# An antibody against an archaeal DUF2073 protein

How does an antibody grip a site where oily side chains, exposed backbone and charges lie side by side? The target, an archaeal DUF2073 domain-containing protein, presents a helix and a neighbouring strand, bordered by loops with acidic and basic residues. Each calls for different chemistry.

Target sequence: MKIEIISEKVTRRLSSSDKVRMIIERVKGKSILVLEERLRPEEQAELIKETMLEIDFRDFNGIEVVTLNGEKKGGKITVVAPSDIVEVTREGDMISLMYVAGCIK

Starting antibody Fv: VH: QVQLQESGPGLVKPSQTLSLSCTVSGGSISDSDYYWSWIRQYPGKGLEWIGYIRDRRRIKYNPSLKSRITISQHTSENQFSLKLNSVTVADTAVYYCARLNSESGKSLDFGIWGQGTMVTVSS VL: QSVLTQPPSASGSPGQSVTISCTGTSSDNGEIVGVSWYQHHPGKAPKLIISEASKRPSGVPDRFSGSKSGNTASLTVSGLQAEDEAEYYCSSFDFKGGAVFGGGTKLTVL

In silico complex, binder last:
Amino acid sequence: MKIEIISEKVTRRLSSSDKVRMIIERVKGKSILVLEERLRPEEQAELIKETMLEIDFRDFNGIEVVTLNGEKKGGKITVVAPSDIVEVTREGDMISLMYVAGCIK
Amino acid sequence: QVQLQESGPGLVKPSQTLSLSCTVSGGSISDSDYYWSWIRQYPGKGLEWIGYIRDRRRIKYNPSLKSRITISQHTSENQFSLKLNSVTVADTAVYYCARLNSESGKSLDFGIWGQGTMVTVSS
Amino acid sequence: QSVLTQPPSASGSPGQSVTISCTGTSSDNGEIVGVSWYQHHPGKAPKLIISEASKRPSGVPDRFSGSKSGNTASLTVSGLQAEDEAEYYCSSFDFKGGAVFGGGTKLTVL
Repeated sequence: MKIEIISEKVTRRLSSSDKVRMIIERVKGKSILVLEERLRPEEQAELIKETMLEIDFRDFNGIEVVTLNGEKKGGKITVVAPSDIVEVTREGDMISLMYVAGCIK
Repeated sequence: QVQLQESGPGLVKPSQTLSLSCTVSGGSISDSDYYWSWIRQYPGKGLEWIGYIRDRRRIKYNPSLKSRITISQHTSENQFSLKLNSVTVADTAVYYCARLNSESGKSLDFGIWGQGTMVTVSS
Repeated sequence: QSVLTQPPSASGSPGQSVTISCTGTSSDNGEIVGVSWYQHHPGKAPKLIISEASKRPSGVPDRFSGSKSGNTASLTVSGLQAEDEAEYYCSSFDFKGGAVFGGGTKLTVL
């Protein structure tokens, strides 16, 4: 399992569809993604739809998505993780990640 | 035209297993463009999604019911089924089967519903 | 998990417009996604009337319209007719791939 931090410079060059596909492929590959942006509403909608198309009872059972809002310009961070491996929670200005029991091998 | 029809007992005793079937006509249960879904409506209340299935690997359950649900496909009968274990009076509802459109490039919605079947859980 | 809040009732006179709201509970992402609206007359199957927040399926009258802003979706029924008296449910999908329905709104035509 990897944690991948992807700069806004990289994601800005992607179309919305390519961004969503990249997110799904990496999270299916058991990466936790940290993006330096908030996903746009249409990207969130497409991400849910593509997640449902990729459901696999044994390997991929959806995603966790949590965003920290920066109150200044910039500073938005979105964390995306496989929901059957990692629980992602927000506590004020902090995001916590915790393994789901029994999923590590 | 694709049609869905629920079938099963109207009365189930507490602690028993509720078993329902949904028969698909005018289409195939094996069509990979769709998820086959169960949804229920409590008396005088709203709708609750139970789960959906596309195939043996692509199954999703409502987390609040997950430990009690089994949804299965029966391809030879062109049906899918719901089993809900350990029922209580709180499981009294009208149960619907519905087709969830999951085709790439199309809307994600429950476009086709069965007429529903009333299930009462009572001693 | 996600909850969608609708007013329990709404009413209007024939020919008027009525708007029904659907609001997601607090979400870390501030959006509701995959919004659909269903019309349900007692004793019948629910019927899809709005998909993707604002699209009307074939056969749905154009007096039904939908919109979304942030965490709130709206269904507007204009030119209200007696046959519009029904329950109306919104739905959305969460990132885990599950569906969520609102509590429903009983629309009364006066």

All structures and changes in binding here are computed, not measured. Numbering runs sequentially along each chain, and residues without a heavy-chain or light-chain label belong to the target. Each design is made from and compared with the reference, the best design so far.

## The light chain along the strand

What does leucine do in place of light-chain Gly30, a CDR-L1 residue that only grazes target Arg38?

Prediction: The substitution is predicted to improve binding, and this design becomes the reference. The leucine packs against Gln44, Val65 and Thr67, while light-chain Asp28 and Asn29 gain hydrogen bonds to the Thr67 backbone. It probably fills a gap between helix and strand, settling the loop.

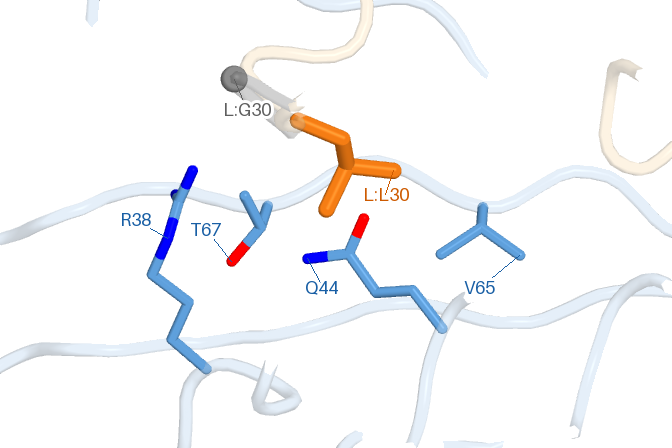
Leucine in place of light-chain Gly30 near Arg38, Gln44, Val65 and Thr67, with the old residue gray, the new orange and the target blue. Only one of the repeated predictions is pictured each time, with dashes for its possible hydrogen bonds; the description keeps to bonds found in a majority of the models.

What follows from lysine and valine in place of heavy-chain Arg57 and Leu108, with asparagine and histidine in place of light-chain Asp28 and Phe95? In order, the originals touch Asp56, Phe57 and Asp59; Lys49 and Met52; Val66 and Thr67; and a pocket formed by Gln44, Leu47, Ile48, Ile63 and Val65.

Prediction: Predicted affinity falls. The histidine loses most pocket contacts and the backbone hydrogen bond to Ile63, and the lysine forms no salt bridge with Asp59. Either loss could outweigh the asparagine's new bond to the Val65 backbone.

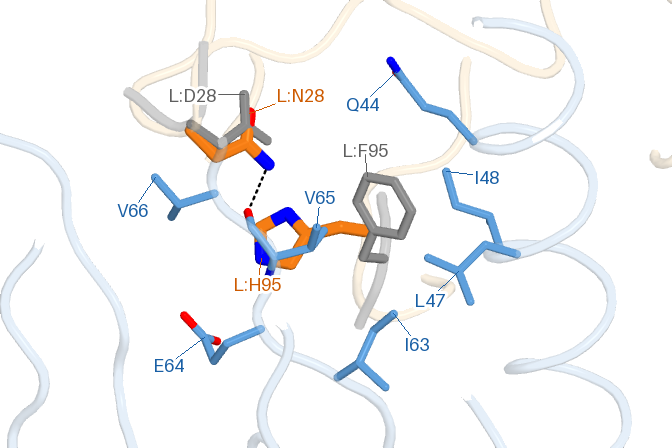
Histidine and asparagine in place of light-chain Phe95 and Asp28, with Leu47, Ile48, Ile63, Val65 and Val66.

How does lysine fare in place of light-chain Asp28, which rests on Val66 and pairs backbones with Thr67?

Prediction: This design is expected to be a much weaker binder. The pose changes and the lysine has no stable target contact. A long, positive side chain may be unwelcome near Arg38 and Arg90.

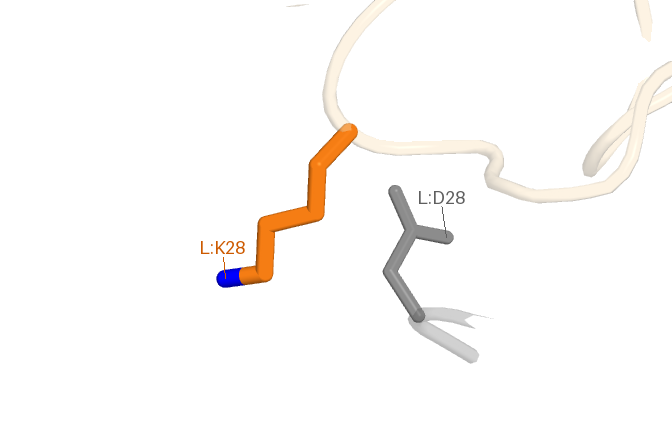
Lysine in place of light-chain Asp28, with the reference overlaid on this design's pose and no target residue near enough to draw.

What about tryptophan in place of light-chain Phe95, the CDR-L3 residue in the pocket between helix and strand?

Prediction: The predicted effect is negative. Tryptophan keeps the same partners, but light-chain Asn29 stops packing on Arg90 and light-chain Val33 on Pro41. The larger ring may nudge the neighbouring loop away.

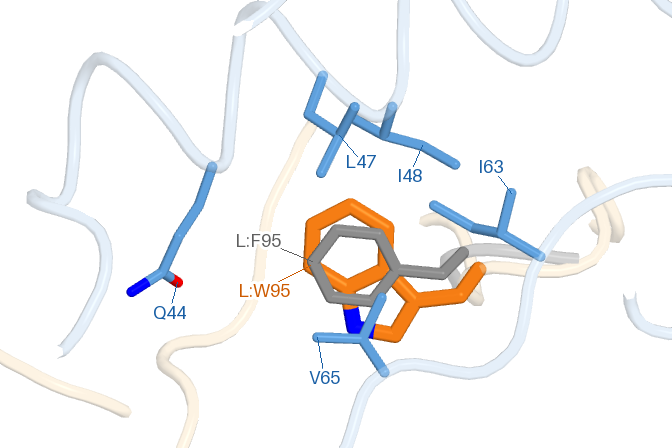
Tryptophan in place of light-chain Phe95, among Gln44, Leu47, Ile48, Ile63 and Val65.

## The helix and its flanking loops

What happens with glutamine and isoleucine in place of heavy-chain Tyr52 and Leu108? Both originals pack on target Met52, the leucine also on Lys49.

Prediction: The pair is predicted to impair binding. Isoleucine keeps both partners, whereas glutamine hardly reaches Met52, and heavy-chain Arg57 loses its Asp59 salt bridge. Removing an aromatic cover from the methionine is a plausible cost, though untested alone.

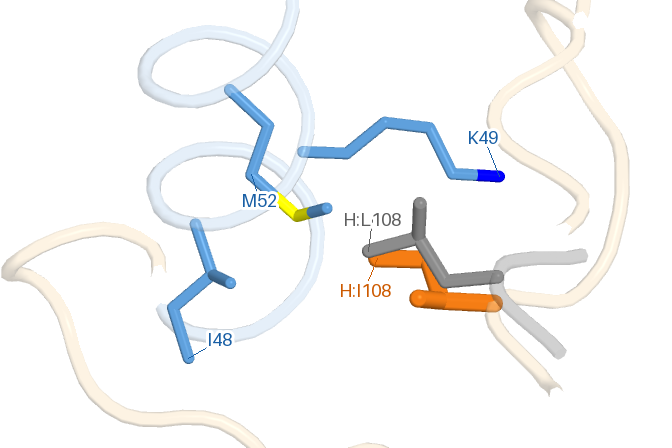
Isoleucine in place of heavy-chain Leu108, beside Ile48, Lys49 and Met52.

What comes of glycine, serine, isoleucine and arginine in place of light-chain Ser27, Asn29, Leu30 and Lys96? The originals contact, in turn, Arg90; Arg38, Thr67 and Arg90; Gln44, Val65 and Thr67; and Glu64 and Ser83.

Prediction: Together they are predicted to be deleterious. Arginine preserves the Glu64 salt bridge, but the glycine scarcely meets Arg90, the serine has no lasting contact and the isoleucine retains only Gln44. CDR-L1 appears to lose its hold on the strand.

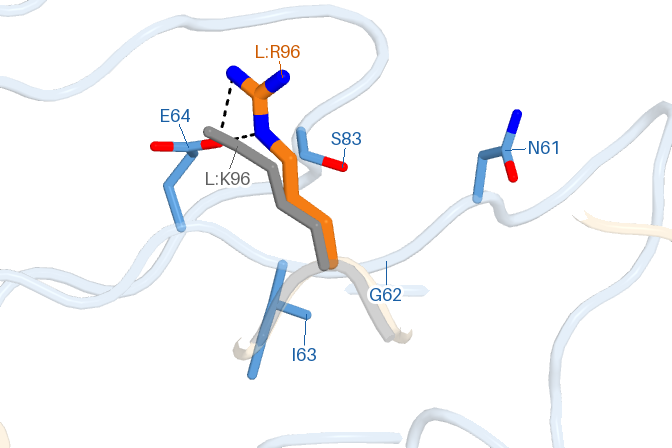
Arginine in place of light-chain Lys96, near Asn61, Ile63, Glu64 and Ser83.

What of lysines in place of heavy-chain Arg54 and Arg58, with glycine and aspartate in place of light-chain Asn29 and Glu31? The first arginine skims Leu53 and the second bonds to Ile55 and Asp56. The asparagine holds Arg38, Thr67 and Arg90, while the glutamate brushes Arg38, Pro41 and Gln44.

Prediction: A weaker binder is expected. The aspartate gains a salt bridge to Arg38, but the glycine gives up Thr67 and Arg90, and heavy-chain Lys58 bonds to the Leu53 backbone instead of Ile55 and Asp56. The new charge pair apparently cannot offset the losses.

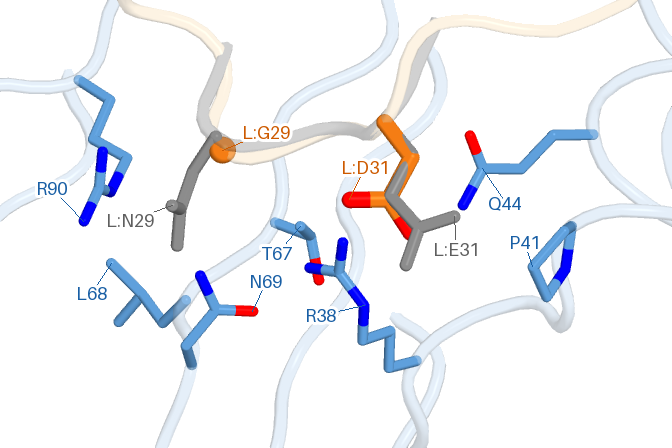
Glycine and aspartate in place of light-chain Asn29 and Glu31, near Arg38, Pro41, Gln44, Thr67 and Arg90.

How does phenylalanine behave in place of light-chain Leu30, which lies against Gln44, Val65 and Thr67?

Prediction: Predicted affinity falls sharply. The antibody adopts another pose, with the ring making no stable target contact. The space that suits leucine is probably too tight for a rigid aromatic group.

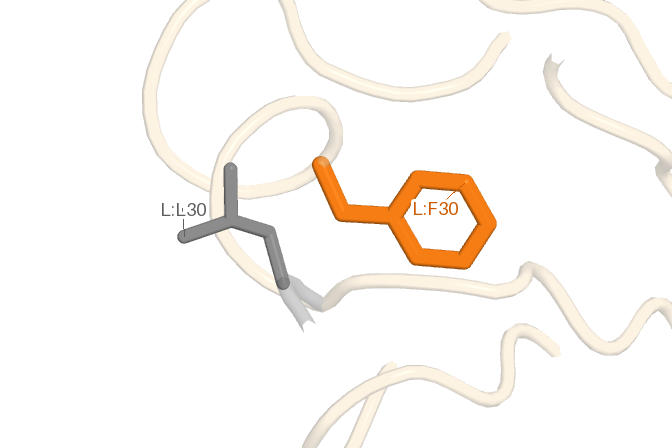
Phenylalanine in place of light-chain Leu30, with the reference overlaid on this design's pose and no target residue near enough to draw.

What do tryptophan in place of heavy-chain Leu108 and aspartate in place of light-chain Val33 bring? The leucine covers Lys49 and Met52, the valine Pro41, Gln44 and Ala45.

Prediction: They are predicted to impair binding. Tryptophan keeps the leucine's partners, but aspartate comes away from the helix, and the backbone bond between light-chain Asp28 and Thr67 disappears. A charge likely suits this largely nonpolar patch poorly, although the tryptophan's bulk may also matter.

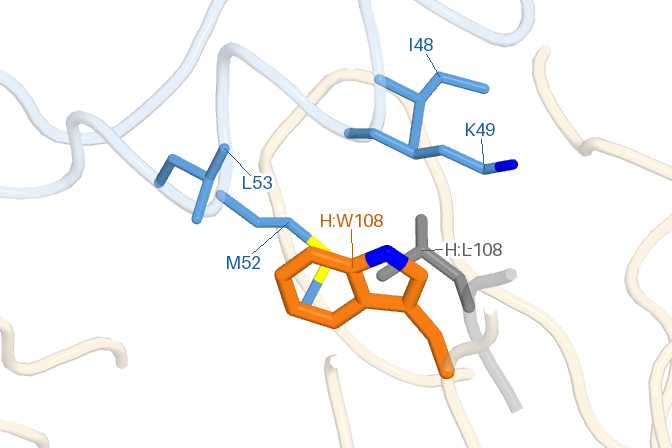
Tryptophan in place of heavy-chain Leu108, beside Ile48, Lys49, Met52 and Leu53.

What results from glutamate in place of light-chain Asp94, at the fringe of Ile48, and leucine in place of light-chain Phe95, the pocket residue?

Prediction: The predicted effect is negative. Glutamate stays peripheral. Leucine reaches Leu47, Ile48 and Val65 but loses Gln44 and Ile63, including the backbone bond, which suggests that it underfills the pocket.

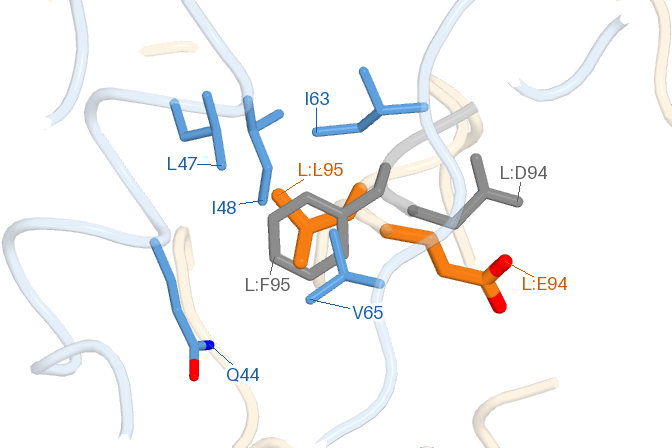
Leucine and glutamate in place of light-chain Phe95 and Asp94, with Gln44, Leu47, Ile48, Ile63 and Val65.

What about phenylalanine, glutamine and lysine in place of heavy-chain Leu100, Gly105 and Leu108, plus methionine in place of light-chain Phe93? The first two lie loosely by Met52 and Lys49 respectively, the third packs on both, and the fourth on Met52.

Prediction: The set is predicted to be deleterious. The new phenylalanine and methionine both pack on Met52, but the glutamine makes no stable contact, the lysine loses Met52, and heavy-chain Lys106 drops its backbone bond to Lys49. Placing a positive charge beside Lys49 may contribute.

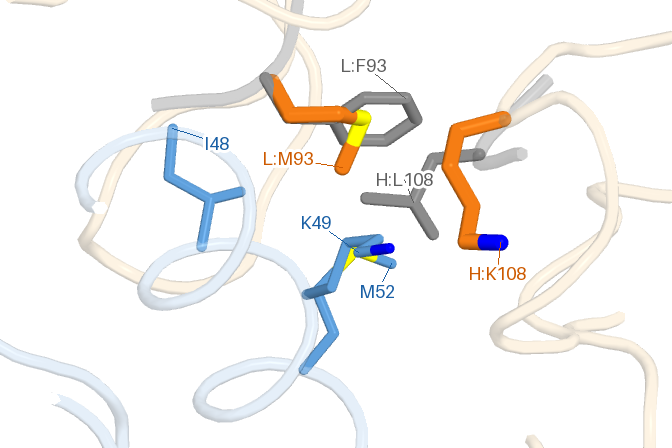
Lysine in place of heavy-chain Leu108 and methionine in place of light-chain Phe93, near Ile48, Lys49 and Met52.

What follows from tyrosine and threonine in place of heavy-chain Arg54 and Arg57, with glycine and tyrosine in place of light-chain Val33 and Phe95? The originals respectively skim Leu53, hold Asp56, Phe57 and Asp59, cover Pro41, Gln44 and Ala45, and fill the pocket.

Prediction: A far weaker binder is expected. The heavy-chain tyrosine packs on Leu53 and the light-chain one hydrogen-bonds to Gln44. However, threonine forfeits both salt bridges, glycine loses the helix packing, and CDR-L1 lets go of several contacts. Weakening both ends of the interface probably explains the large drop.

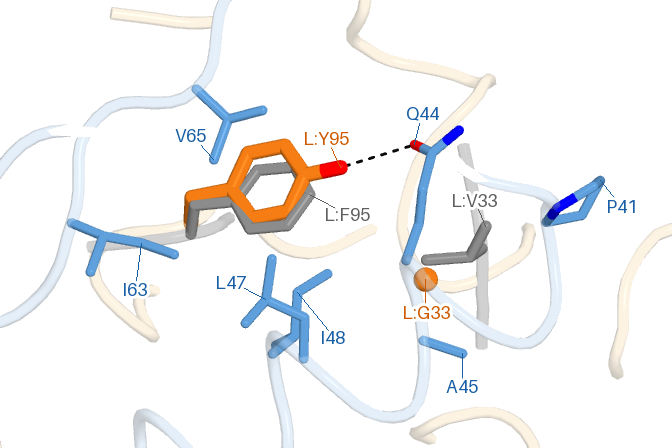
Tyrosine and glycine in place of light-chain Phe95 and Val33, with Pro41, Gln44, Ala45, Ile48 and Val65.

## CDR-H3 and the rim of the site

Taken alone, what does phenylalanine do in place of heavy-chain Leu100, which only just reaches Met52?

Prediction: Predicted affinity falls. The ring packs on Met52, yet heavy-chain Arg57 loses its salt bridge to Asp59. Extra bulk may shift the heavy chain, though the contacts do not show how.

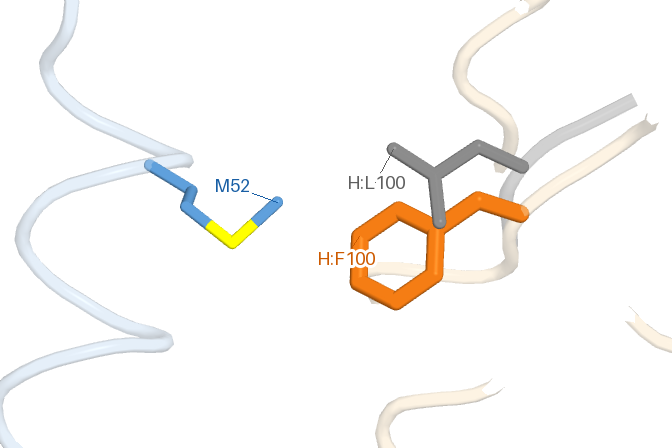
Phenylalanine in place of heavy-chain Leu100, beside Met52.

What comes of threonine in place of heavy-chain Ser102, which grazes Leu53, and isoleucine in place of heavy-chain Leu108, which packs on Lys49 and Met52?

Prediction: The pair is predicted to be beneficial and is carried into the reference. Threonine lightly touches Lys49 and Leu53, isoleucine keeps the same partners, and heavy-chain Glu103 gains a backbone hydrogen bond to Lys49. These branched side chains may steady the loop, but neither is tested alone.

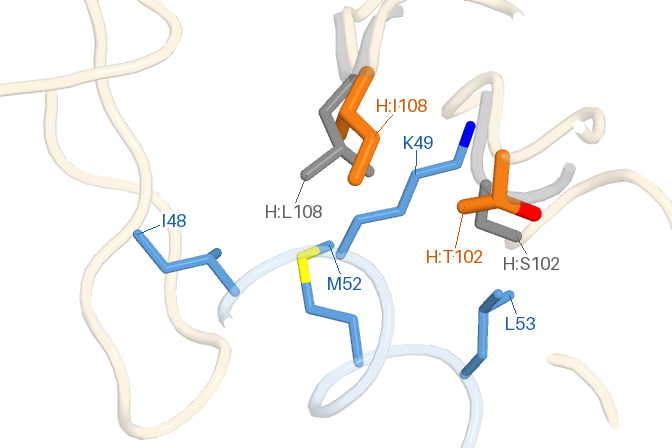
Isoleucine and threonine in place of heavy-chain Leu108 and Ser102, near Ile48, Lys49, Met52 and Leu53.

What happens with leucine back in place of heavy-chain Ile108, and lysine, asparagine and asparagine in place of light-chain Ser27, Asp28 and Asp94? The outgoing residues touch, in turn, Lys49 and Met52; Arg90; Val66 and Thr67; and, faintly, Ile48.

Prediction: The combination is predicted to improve binding and becomes the reference. Those contacts persist, and light-chain Asn28 adds a hydrogen bond to the Val65 backbone, since an amide can donate where a carboxylate cannot. That bond may help, but it also appears in an earlier design with lower predicted affinity, so the credit is uncertain.

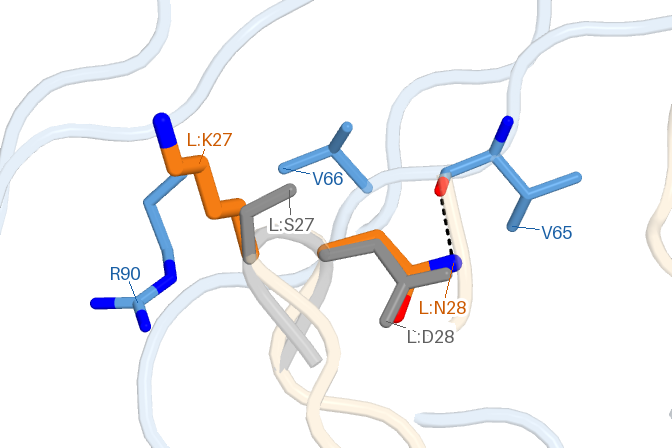
Asparagine and lysine in place of light-chain Asp28 and Ser27, with Val65, Val66 and Arg90.

What about threonine in place of heavy-chain Arg58, which bonds to the Ile55 backbone, and serine in place of heavy-chain Thr102, which now packs on Leu53?

Prediction: The pair is predicted to be neutral, so the reference stands. The new threonine keeps the Ile55 bond and adds packing, while serine loosens from Leu53. Gains elsewhere, including a salt bridge from light-chain Glu31 to Arg38, seem to balance lost bonds to Lys49 and Val65.

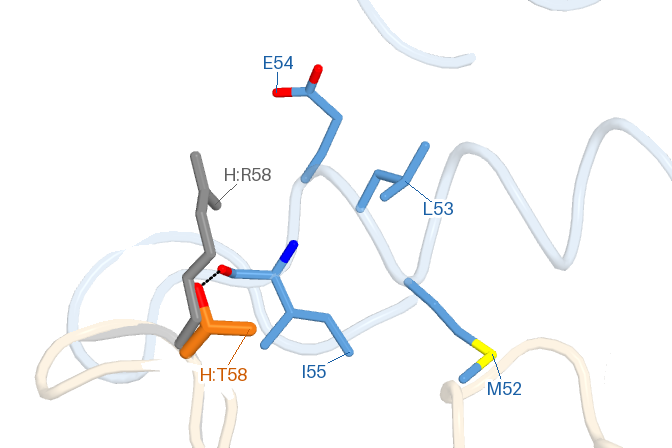
Threonine in place of heavy-chain Arg58, near Met52, Leu53, Glu54 and Ile55.

## The whole interface

The best design differs from the start by heavy-chain Thr102 and light-chain Lys27, Asn28, Leu30 and Asn94. It is expected to be a much stronger binder, and its interface is modelled with confidence.

Final sequence: VH: QVQLQESGPGLVKPSQTLSLSCTVSGGSISDSDYYWSWIRQYPGKGLEWIGYIRDRRRIKYNPSLKSRITISQHTSENQFSLKLNSVTVADTAVYYCARLNTESGKSLDFGIWGQGTMVTVSS VL: QSVLTQPPSASGSPGQSVTISCTGTSKNNLEIVGVSWYQHHPGKAPKLIISEASKRPSGVPDRFSGSKSGNTASLTVSGLQAEDEAEYYCSSFNFKGGAVFGGGTKLTVL

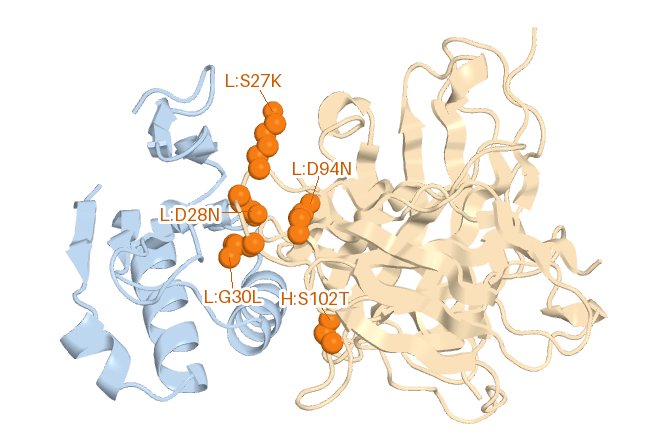
The final complex, with the target pale blue, the antibody pale orange and side chains that differ from the start as orange spheres.

What does this target want from a binder? The predictions favor closely fitted hydrophobic side chains between helix and strand: phenylalanine at light-chain 95 and leucine at light-chain 30, with valine at light-chain 33 against the helix. Along the strand they favor compact polar residues, with asparagines at light-chain 28 and 29 bonding to the backbone of Val65 and Thr67.

Around Met52, the favored designs keep aromatic heavy-chain Tyr52 and light-chain Phe93, with leucine or isoleucine at heavy-chain 108. Positive charges meet the acidic rim, heavy-chain Arg57 pairing with Asp56 and Asp59 and light-chain Lys96 with Glu64. Many of these preferences rest on grouped substitutions.

The clearest things to avoid, each predicted to impair binding alone, are lysine at light-chain 28 and larger side chains: phenylalanine at light-chain 30 or heavy-chain 100, and tryptophan at light-chain 95.